# Antibody replacements against a Bacteroidales response regulatory domain

Our target is a response regulatory domain-containing protein from Bacteroidales.

Target sequence: MPVKSNNISETNKICIADEEPLISELMQYNLEQAGYKVSVYHTTSEAMDSELTNFDLYIIDVMMENKEGFELARYLKQNLETLHTPLIFCSSRNNEDDVINGLDLGADDYILKPFAMKELVARVNSLMRRRRITLNKSIG

Starting antibody Fv, numbered sequentially along each chain: VH: EVQLVESGGGLVQPGGSLRLSCAASGFDFGSSIMHWVRQAPGKGLEWVAATLAASKKATYADSVKGRFTISADTSKNTAYLQMNSLRAEDTAVYYCARNLYDVGWYFGYWGQGTLVTVSS VL: DIQMTQSPSSLSASVGDRVTITCRASQSVYSSLAWYQQKPGKAPKLLIYSASSLQSGVPSRFSGSRSGTDFTLTISSLQPEDFATYYCQQFYSTPTFGQGTKVEIK

Here is the predicted structure of the unmutated complex.
């Protein structure tokens, strides 16, 4: 009798919210090469019009649309369907207070520009691995 | 070791066209963002354009939009700047540049530059 | 675009002097600022990134600091090889450079 399971490939959908088209394409390219399925939104309206509950990880540029990236993150952390989904901020806001405030909002990581794509991919891999473990325990 | 070598500069009349090349080596060109930065004689630096070498996406300074096209050929590890409708204010040394990190547009690597002179 | 205003446009100094160059951004760029050194006929050389981080191979007499939208490059004890033009550049958005500061021998 075949066993049906949610395998590791089912926890692989990433949402990128970043208004800079060339940087968001670079992120998408590298994450897709790492085996993820990536959707890119250049405004918070586009992201909010999507099926946000369908993602396994969010990457949000804090400074998108005059600092509305924090508001998108707050929206996600206020909803029962999305509040446990891993969230990474990418930001040029490298003040210690801004990093602490982002993590206090509930972000799982805060990546400061400048950064290498290998660093971003490694942090995504780490959070996705933890999410798979958490989801498996919740099912079982 | 990273190397960037520009070529294709020269003297051209206003309204003319010129194509610059940047031969690159020592890094993964296909996954890199390549930049052009120019400097008019005796003046400061101006960023001109960027492209992700493996894609057709590019971004441009307002001063060159619609006249310049940045591109790349990953099989030749070469970036290009096609300059059309040239003006006297386009006279500059044109540098090919690469950012130090993938995200964060400050330039750790520069070529030696190629001079473009736009003059009647 | 974000305008970067450097001062002074030029200065004269002697070997051993402390030299300070300032750069003001027209809006907050946080710490997304780099400093370059350029000698005549050469490409710029990166000195400082992220406002205060010293690039590998750059002498420790160079330092950078930030106070709000004001940025400072300091050379603690000027050496003969430091006579050059210095540029700031923001990378918070589309890159823009200051107009340069020429450091000349007195």
């Amino acid at each position: 009798m075949p066993v049906k399971s949610n395998n590791i490939s089912e926890t692989n959908k990433i949402c990128i919210a970043d208004e800079e088209p060339l940087i968001s394409e670079l992120m998408q390219y590298n994450l897709e090469q790492a085996g993820y399925k990536v959707s890119v939104y250049h405004t918070t309206s586009e992201a909010m019009d999507s099926e946000l509950t369908n993602f396994d990880l969010y990457i949000i540029d804090v400074m998108m649309e005059n600092k509305e990236g924090f508001e998108l993150a707050r929206y996600l952390k206020q909803n029962l369907e999305t509040l446990h989904t891993p969230l990474i901020f990418c930001s040029s806001r490298n003040n210690e207070d801004d990093v602490i405030n982002g993590l206090d909002l509930g972000a799982d990581d805060y990546i400061l520009k400048p950064f290498a794509m290998k660093e971003l991919v490694a942090r995504v891999n780490s959070l996705m691995r933890r999410r798979r473990i958490t989801l498996n325990k919740s099912i079982g | 070791e990273v190397q960037l070598v520009e070529s294709g500069g020269g003297l051209v009349q206003p309204g003319g066209s010129l194509r610059l090349s940047c031969a690159a080596s020592g890094f993964d060109f296909g996954s890199s963002i390549m930049h052009w930065v120019r400097q008019a004689p005796g003046k400061g630096l101006e960023w001109v354009a960027a492209t992700l070498a493996a894609s057709k996406k590019a971004t441009y300074a307002d001063s060159v939009k619609g006249r310049f096209t940045i591109s790349a050929d990953t099989s030749k590890n070469t970036a290009y700047l096609q300059m059309n409708s040239l003006r006297a204010e386009d006279t500059a040394v044109y540098y090919c540049a690469r950012n130090l990190y993938d995200v964060g547009w400050y330039f750790g690597y520069w070529g030696q530059g190629t001079l473009v002179t736009v003059s009647s | 675009d974000i305008q970067m205003t450097q001062s002074p446009s030029s200065l004269s100094a002697s070997v051993g002097d402390r030299v300070t160059i300032t750069c003001r951004a027209s809006q907050s760029v946080y710490s997304s600022l780099a400093w370059y050194q350029q000698k005549p006929g050469k490409a710029p050389k990166l000195l400082i990134y992220s406002a205060s981080s010293l690039q590998s191979g750059v002498p420790s007499r160079f330092s950078g600091s930030r106070s709000g939208t004001d940025f400072t490059l300091t050379i603690s004890s000027l050496q003969p090889e430091d006579f050059a033009t210095y540029y700031c550049q923001q990378f918070y958005s589309t890159p823009t450079f200051g107009q340069g500061t020429k450091v000349e021998i007195k």

None of these binders has been made or tested; every structure and binding effect is a prediction.

## H:Tyr101 to Gly and L:Ser53 to Thr

H: and L: mark the antibody's heavy and light chains; unprefixed residues are the target's. Each round begins from the template, our best design so far.

H:Tyr101, in CDR-H3, rests against Pro114 and Phe115, while L:Ser53 has no lasting contact. Provided both replacements are present, the binder's predicted hold loosens sharply, so the template stays. No reliable complex emerges. Glycine removes a contacting ring and makes the loop more flexible, which makes it the likelier culprit.

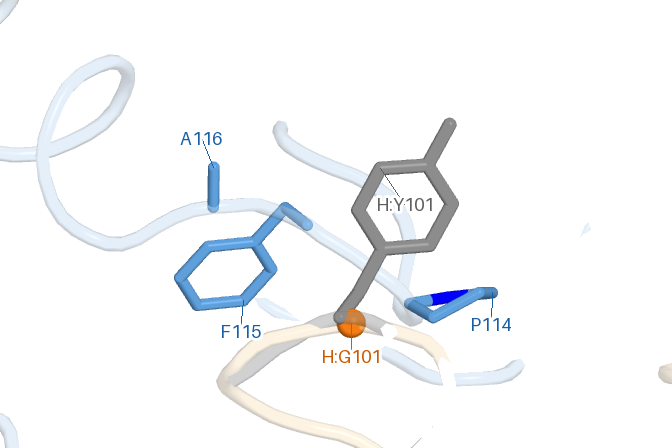
H:Tyr101 to Gly beside Pro114, Phe115 and Ala116, with the old side chain gray, the new orange and the target's residues blue. Dashes in these pictures mark polar contacts in a single prediction; only those that persist from model to model count as bonds in the text.

## H:Val103 to Ala and L:Tyr30 to Trp

H:Val103 nestles among Ile23, Lys113 and Phe115, pairing its backbone with that of Phe115. L:Tyr30 touches Met63 and Arg93. With these replacements, the computed grip is loosened, and we keep the template.

Alanine preserves the backbone bond but loses Lys113; tryptophan trades Met63 for Asn95. Either lost contact could account for the decline.

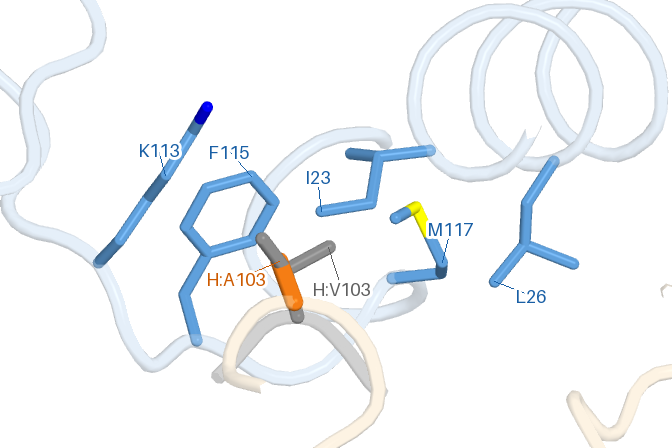
H:Val103 to Ala among Ile23, Lys113 and Phe115.

## L:Ser31 to Pro and L:Ser32 to Arg

In CDR-L1, L:Ser31 hydrogen-bonds to Asn94, and L:Ser32 grazes Ser92. This variant is likely to bind far less avidly than the template, and we set it aside.

The complex is too uncertain to interpret. Proline cannot donate a hydrogen bond, and arginine brings bulk and positive charge near Arg93 and Lys113, so both are suspects.

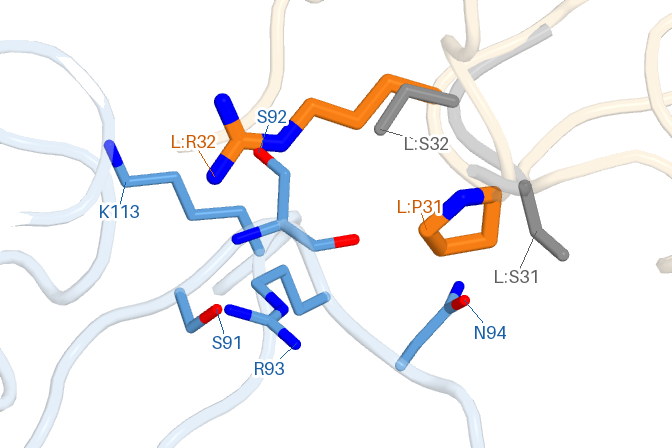
L:Ser31 to Pro and L:Ser32 to Arg, laid onto the earlier pose near Ser92, Arg93, Asn94 and Lys113.

## H:Asp102 to Leu and L:Tyr92 to Ser

H:Asp102 touches Ala116 and Met117 and hydrogen-bonds to the backbones of Phe115 and Met117. L:Tyr92 leans on Ser92. Provided both are replaced, the modelled hold is much looser, and the template stands.

We get no trustworthy placement. Leucine's side chain cannot accept a hydrogen bond from Met117, though losing the tyrosine ring may also matter.

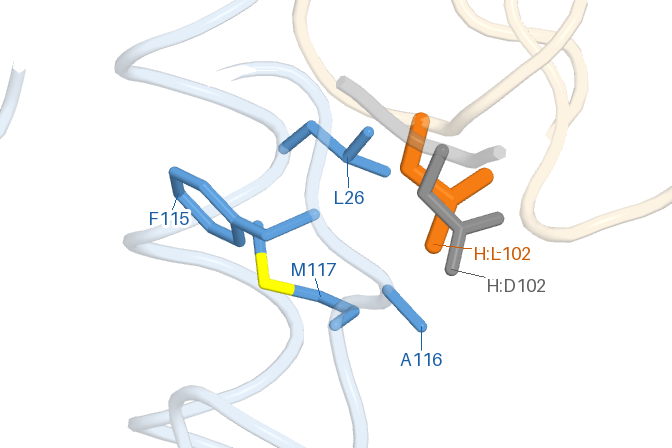
H:Asp102 to Leu near Phe115, Ala116 and Met117.

## H:Asp102 to Asn and L:Ser32 to Thr

Here we alter the same aspartate, with its bonds to Phe115 and Met117, and the serine that skims Ser92. The predicted grip is greatly loosened, so neither replacement stays.

Again the binder finds no convincing position. Asparagine keeps the shape but drops the charge, suggesting that the carboxylate matters, perhaps for capping the helix at Met117. But threonine's extra methyl could also be responsible.

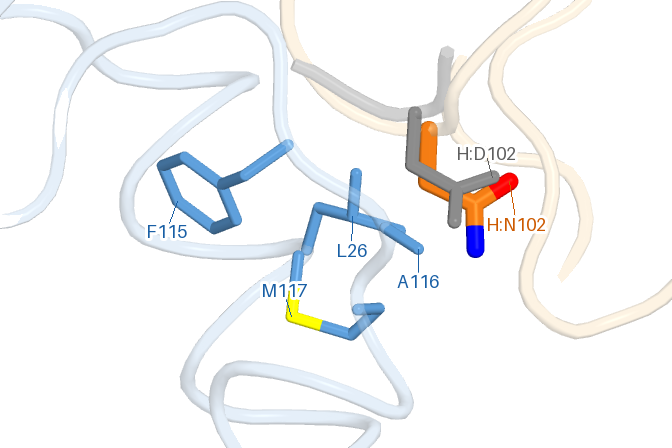
H:Asp102 to Asn near Phe115, Ala116 and Met117.

## H:Leu52 to Lys and L:Phe91 to Leu

H:Leu52, in CDR-H2, lies against Glu25 and Leu26 on a target helix. L:Phe91 just brushes Pro114. The variant is likely to bind much less avidly than the template, which we retain.

There are no dependable contacts to inspect. Even with Glu25 nearby, burying lysine's charge against Leu26 could be costly; the light-chain contribution is unknown.

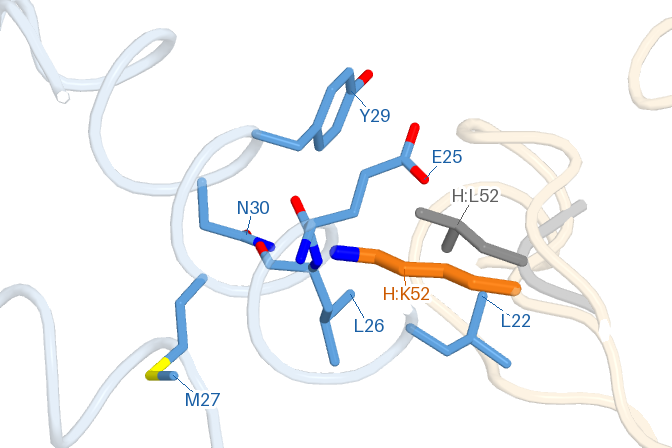
H:Leu52 to Lys, laid onto the earlier pose beside Leu22, Glu25 and Leu26.

## H:Ser31 to Asn and H:Tyr101 to Leu

H:Ser31, in CDR-H1, only just reaches Leu26 and Tyr29, while H:Tyr101 covers Pro114 and Phe115. Provided both replacements are present, the predicted hold tightens, and this becomes our template.

Asparagine settles against Tyr29 and hydrogen-bonds to Asn30. Leucine keeps the tyrosine's partners, so hydrophobic bulk seems sufficient there. The longer polar reach at H:31 may explain the gain, which comes despite H:Asp102 losing its backbone bond to Phe115.

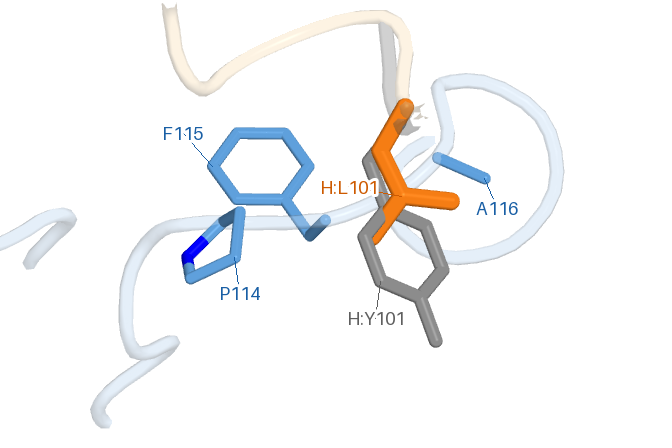
H:Tyr101 to Leu beside Pro114, Phe115 and Ala116.

## H:Leu52 to Val and L:Phe91 to Asp

H:Leu52 meets Glu25 and Leu26, and L:Phe91 now sits against Pro114. The binder is altered at both positions. Its computed grip is kept about as it was, and so is our template.

Valine shifts from Leu26 to Leu22, and aspartate makes no persistent contact. Elsewhere, the H:Asp102 backbone bond returns, while L:Tyr30 loses a hydrogen bond to Arg93. Gains and losses may simply cancel.

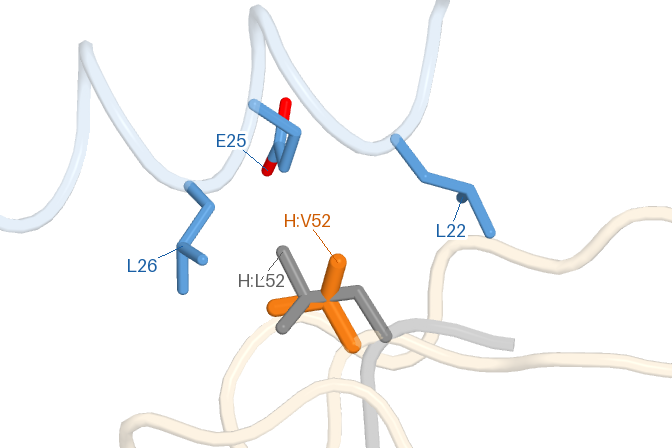
H:Leu52 to Val beside Leu22, Glu25 and Leu26.

## H:Leu52 to Trp and L:Tyr30 to Lys

H:Leu52 still contacts Glu25 and Leu26; L:Tyr30 lies along Arg93 and hydrogen-bonds to it. This variant is likely to bind far less avidly than the template, so we discard it.

Its placement is unreliable. Tryptophan may overcrowd a site that accommodates leucine or valine, and lysine may be repelled by Arg93.

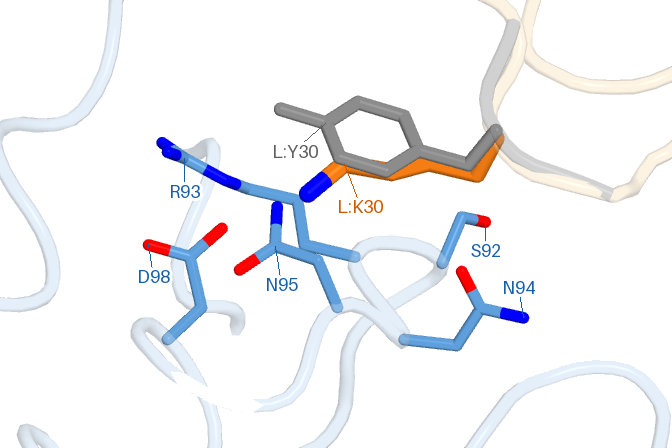
L:Tyr30 to Lys, laid onto the earlier pose near Ser92, Arg93, Asn94 and Asn95.

## H:Ser55 to Thr and H:Lys56 to Gly

H:Ser55 touches and hydrogen-bonds to Glu25, while H:Lys56 has no regular partner. Provided we make both replacements, the hold is expected to tighten, and we carry them forward.

Threonine keeps the serine's interactions, and glycine stays clear of the target. Neighboring H:Lys57 gains Pro21 and Leu22, although H:Trp105 loses Glu20. The replaced residues' own contacts don't explain the gain; perhaps the loop settles more comfortably against the helix.

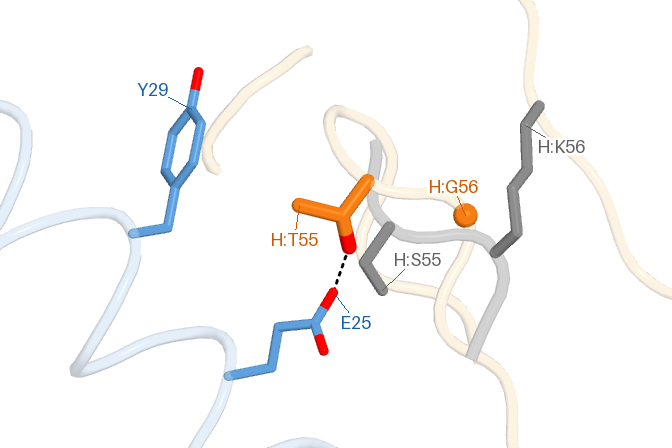
H:Ser55 to Thr and H:Lys56 to Gly near Glu25 and Tyr29.

## H:Leu101 to Ala and H:Val103 to Gly

H:Leu101 covers Pro114 and Phe115. H:Val103 touches Ile23, Lys113 and Phe115, with a backbone bond to the last. Both side chains are trimmed, and the modelled grip is loosened. The template stays.

Alanine retains only Pro114. Glycine merely skims the surface and loses the backbone bond, and H:Trp105 leaves Ile23. Together with the earlier rounds, this suggests that CDR-H3 needs hydrophobic volume here.

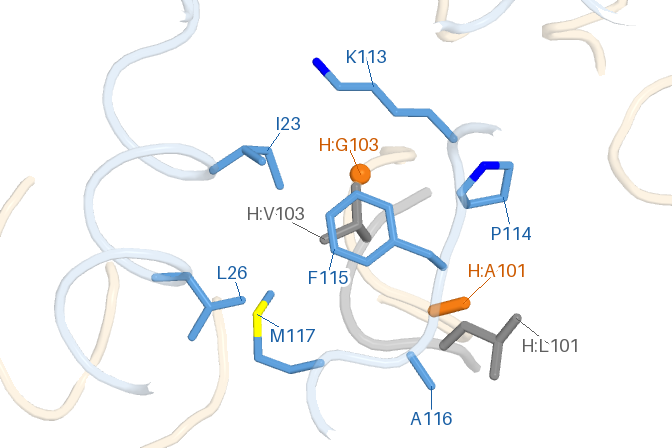
H:Leu101 to Ala and H:Val103 to Gly near Ile23, Lys113, Pro114 and Phe115.

## H:Ala54 to Ile and H:Thr55 to Asn

H:Ala54 touches Tyr29, and H:Thr55 both rests on Glu25 and hydrogen-bonds to it. The variant is likely to bind about as well as the template, which we keep.

Isoleucine still meets Tyr29, and asparagine keeps the hydrogen bond with less surface contact. H:Lys57 gains a salt bridge to Glu25, without net benefit. This edge appears tolerant.

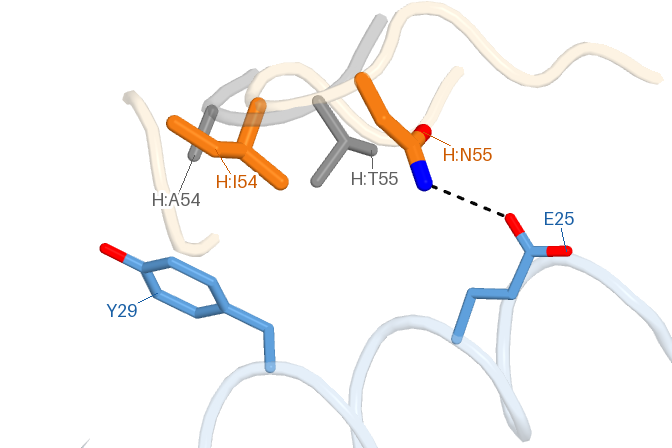
H:Ala54 to Ile and H:Thr55 to Asn beside Glu25 and Tyr29.

## L:Ser32 to Asp and L:Phe91 to Trp

L:Ser32 hardly reaches Ser92, and L:Phe91, in CDR-L3, contacts Pro114. Provided both replacements are present, the predicted hold tightens, giving us a new template.

Aspartate hydrogen-bonds to Ser92, and tryptophan spans Lys113 and Pro114. L:Tyr30 leaves Arg93 to touch Met63 and hydrogen-bond to Lys67. A negative charge plausibly suits this basic neighborhood, and the larger ring covers more surface, but we cannot divide the credit.

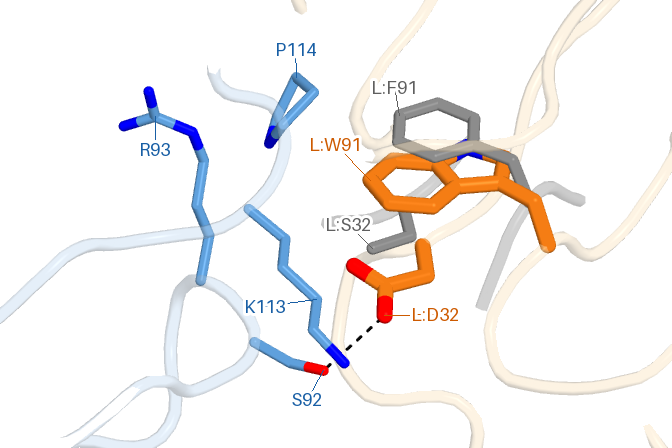
L:Ser32 to Asp and L:Phe91 to Trp near Ser92, Arg93, Lys113 and Pro114.

## H:Ala53 to Pro and L:Ser31 to Asn

H:Ala53 has no stable contact. L:Ser31 touches Arg93 and Asn94, hydrogen-bonding to the latter. With both altered, the computed grip is essentially unchanged, and we adopt neither replacement.

Proline stays off the target. Asparagine bonds to the Arg93 backbone, while L:Arg66 takes over hydrogen bonding to Asn94. One polar arrangement seems to substitute for another.

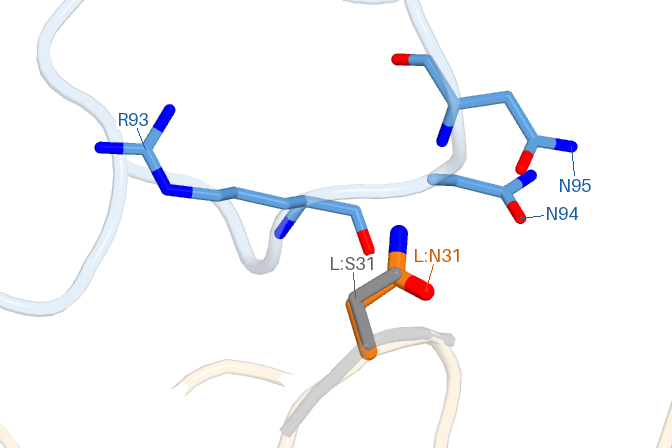
L:Ser31 to Asn beside Arg93, Asn94 and Asn95.

## The resulting design

Our best design is the round 13 template, predicted to bind far better than the start, with a confidently modelled interface. It carries H:Ser31 to Asn, H:Ser55 to Thr, H:Lys56 to Gly, H:Tyr101 to Leu, L:Ser32 to Asp and L:Phe91 to Trp.

Final sequence: VH: EVQLVESGGGLVQPGGSLRLSCAASGFDFGNSIMHWVRQAPGKGLEWVAATLAATGKATYADSVKGRFTISADTSKNTAYLQMNSLRAEDTAVYYCARNLLDVGWYFGYWGQGTLVTVSS VL: DIQMTQSPSSLSASVGDRVTITCRASQSVYSDLAWYQQKPGKAPKLLIYSASSLQSGVPSRFSGSRSGTDFTLTISSLQPEDFATYYCQQWYSTPTFGQGTKVEIK

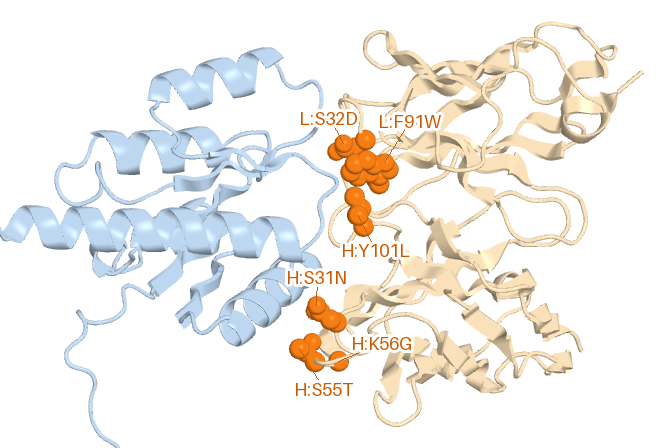
The whole final complex, with the target pale blue, the binder pale orange and side chains that differ from the start as orange spheres.

## What this target wants

Every round pairs two replacements, so individual preferences remain inferences. At the center, the predictions favor hydrophobic side chains from CDR-H3: H:Leu101 against Pro114 and Phe115, H:Val103 between Ile23 and Phe115, and H:Trp105 against Leu22 and Ile23. Between H:101 and H:103, they favor aspartate, bonding to the backbones of Phe115 and Met117.

Along the helix, they favor a medium aliphatic residue at H:52, a hydrogen-bond donor at H:55 for Glu25, glycine beside it at H:56, and asparagine at H:31 for Tyr29 and Asn30. In the light chain, they favor tyrosine at L:30, serine or asparagine at L:31, aspartate at L:32 for Ser92, and tryptophan at L:91 over Lys113 and Pro114.

They argue against shrinking H:101 or H:103 to alanine or glycine, removing the charge at H:102, putting lysine or tryptophan at H:52, and introducing proline or positive charge into CDR-L1 near Arg93.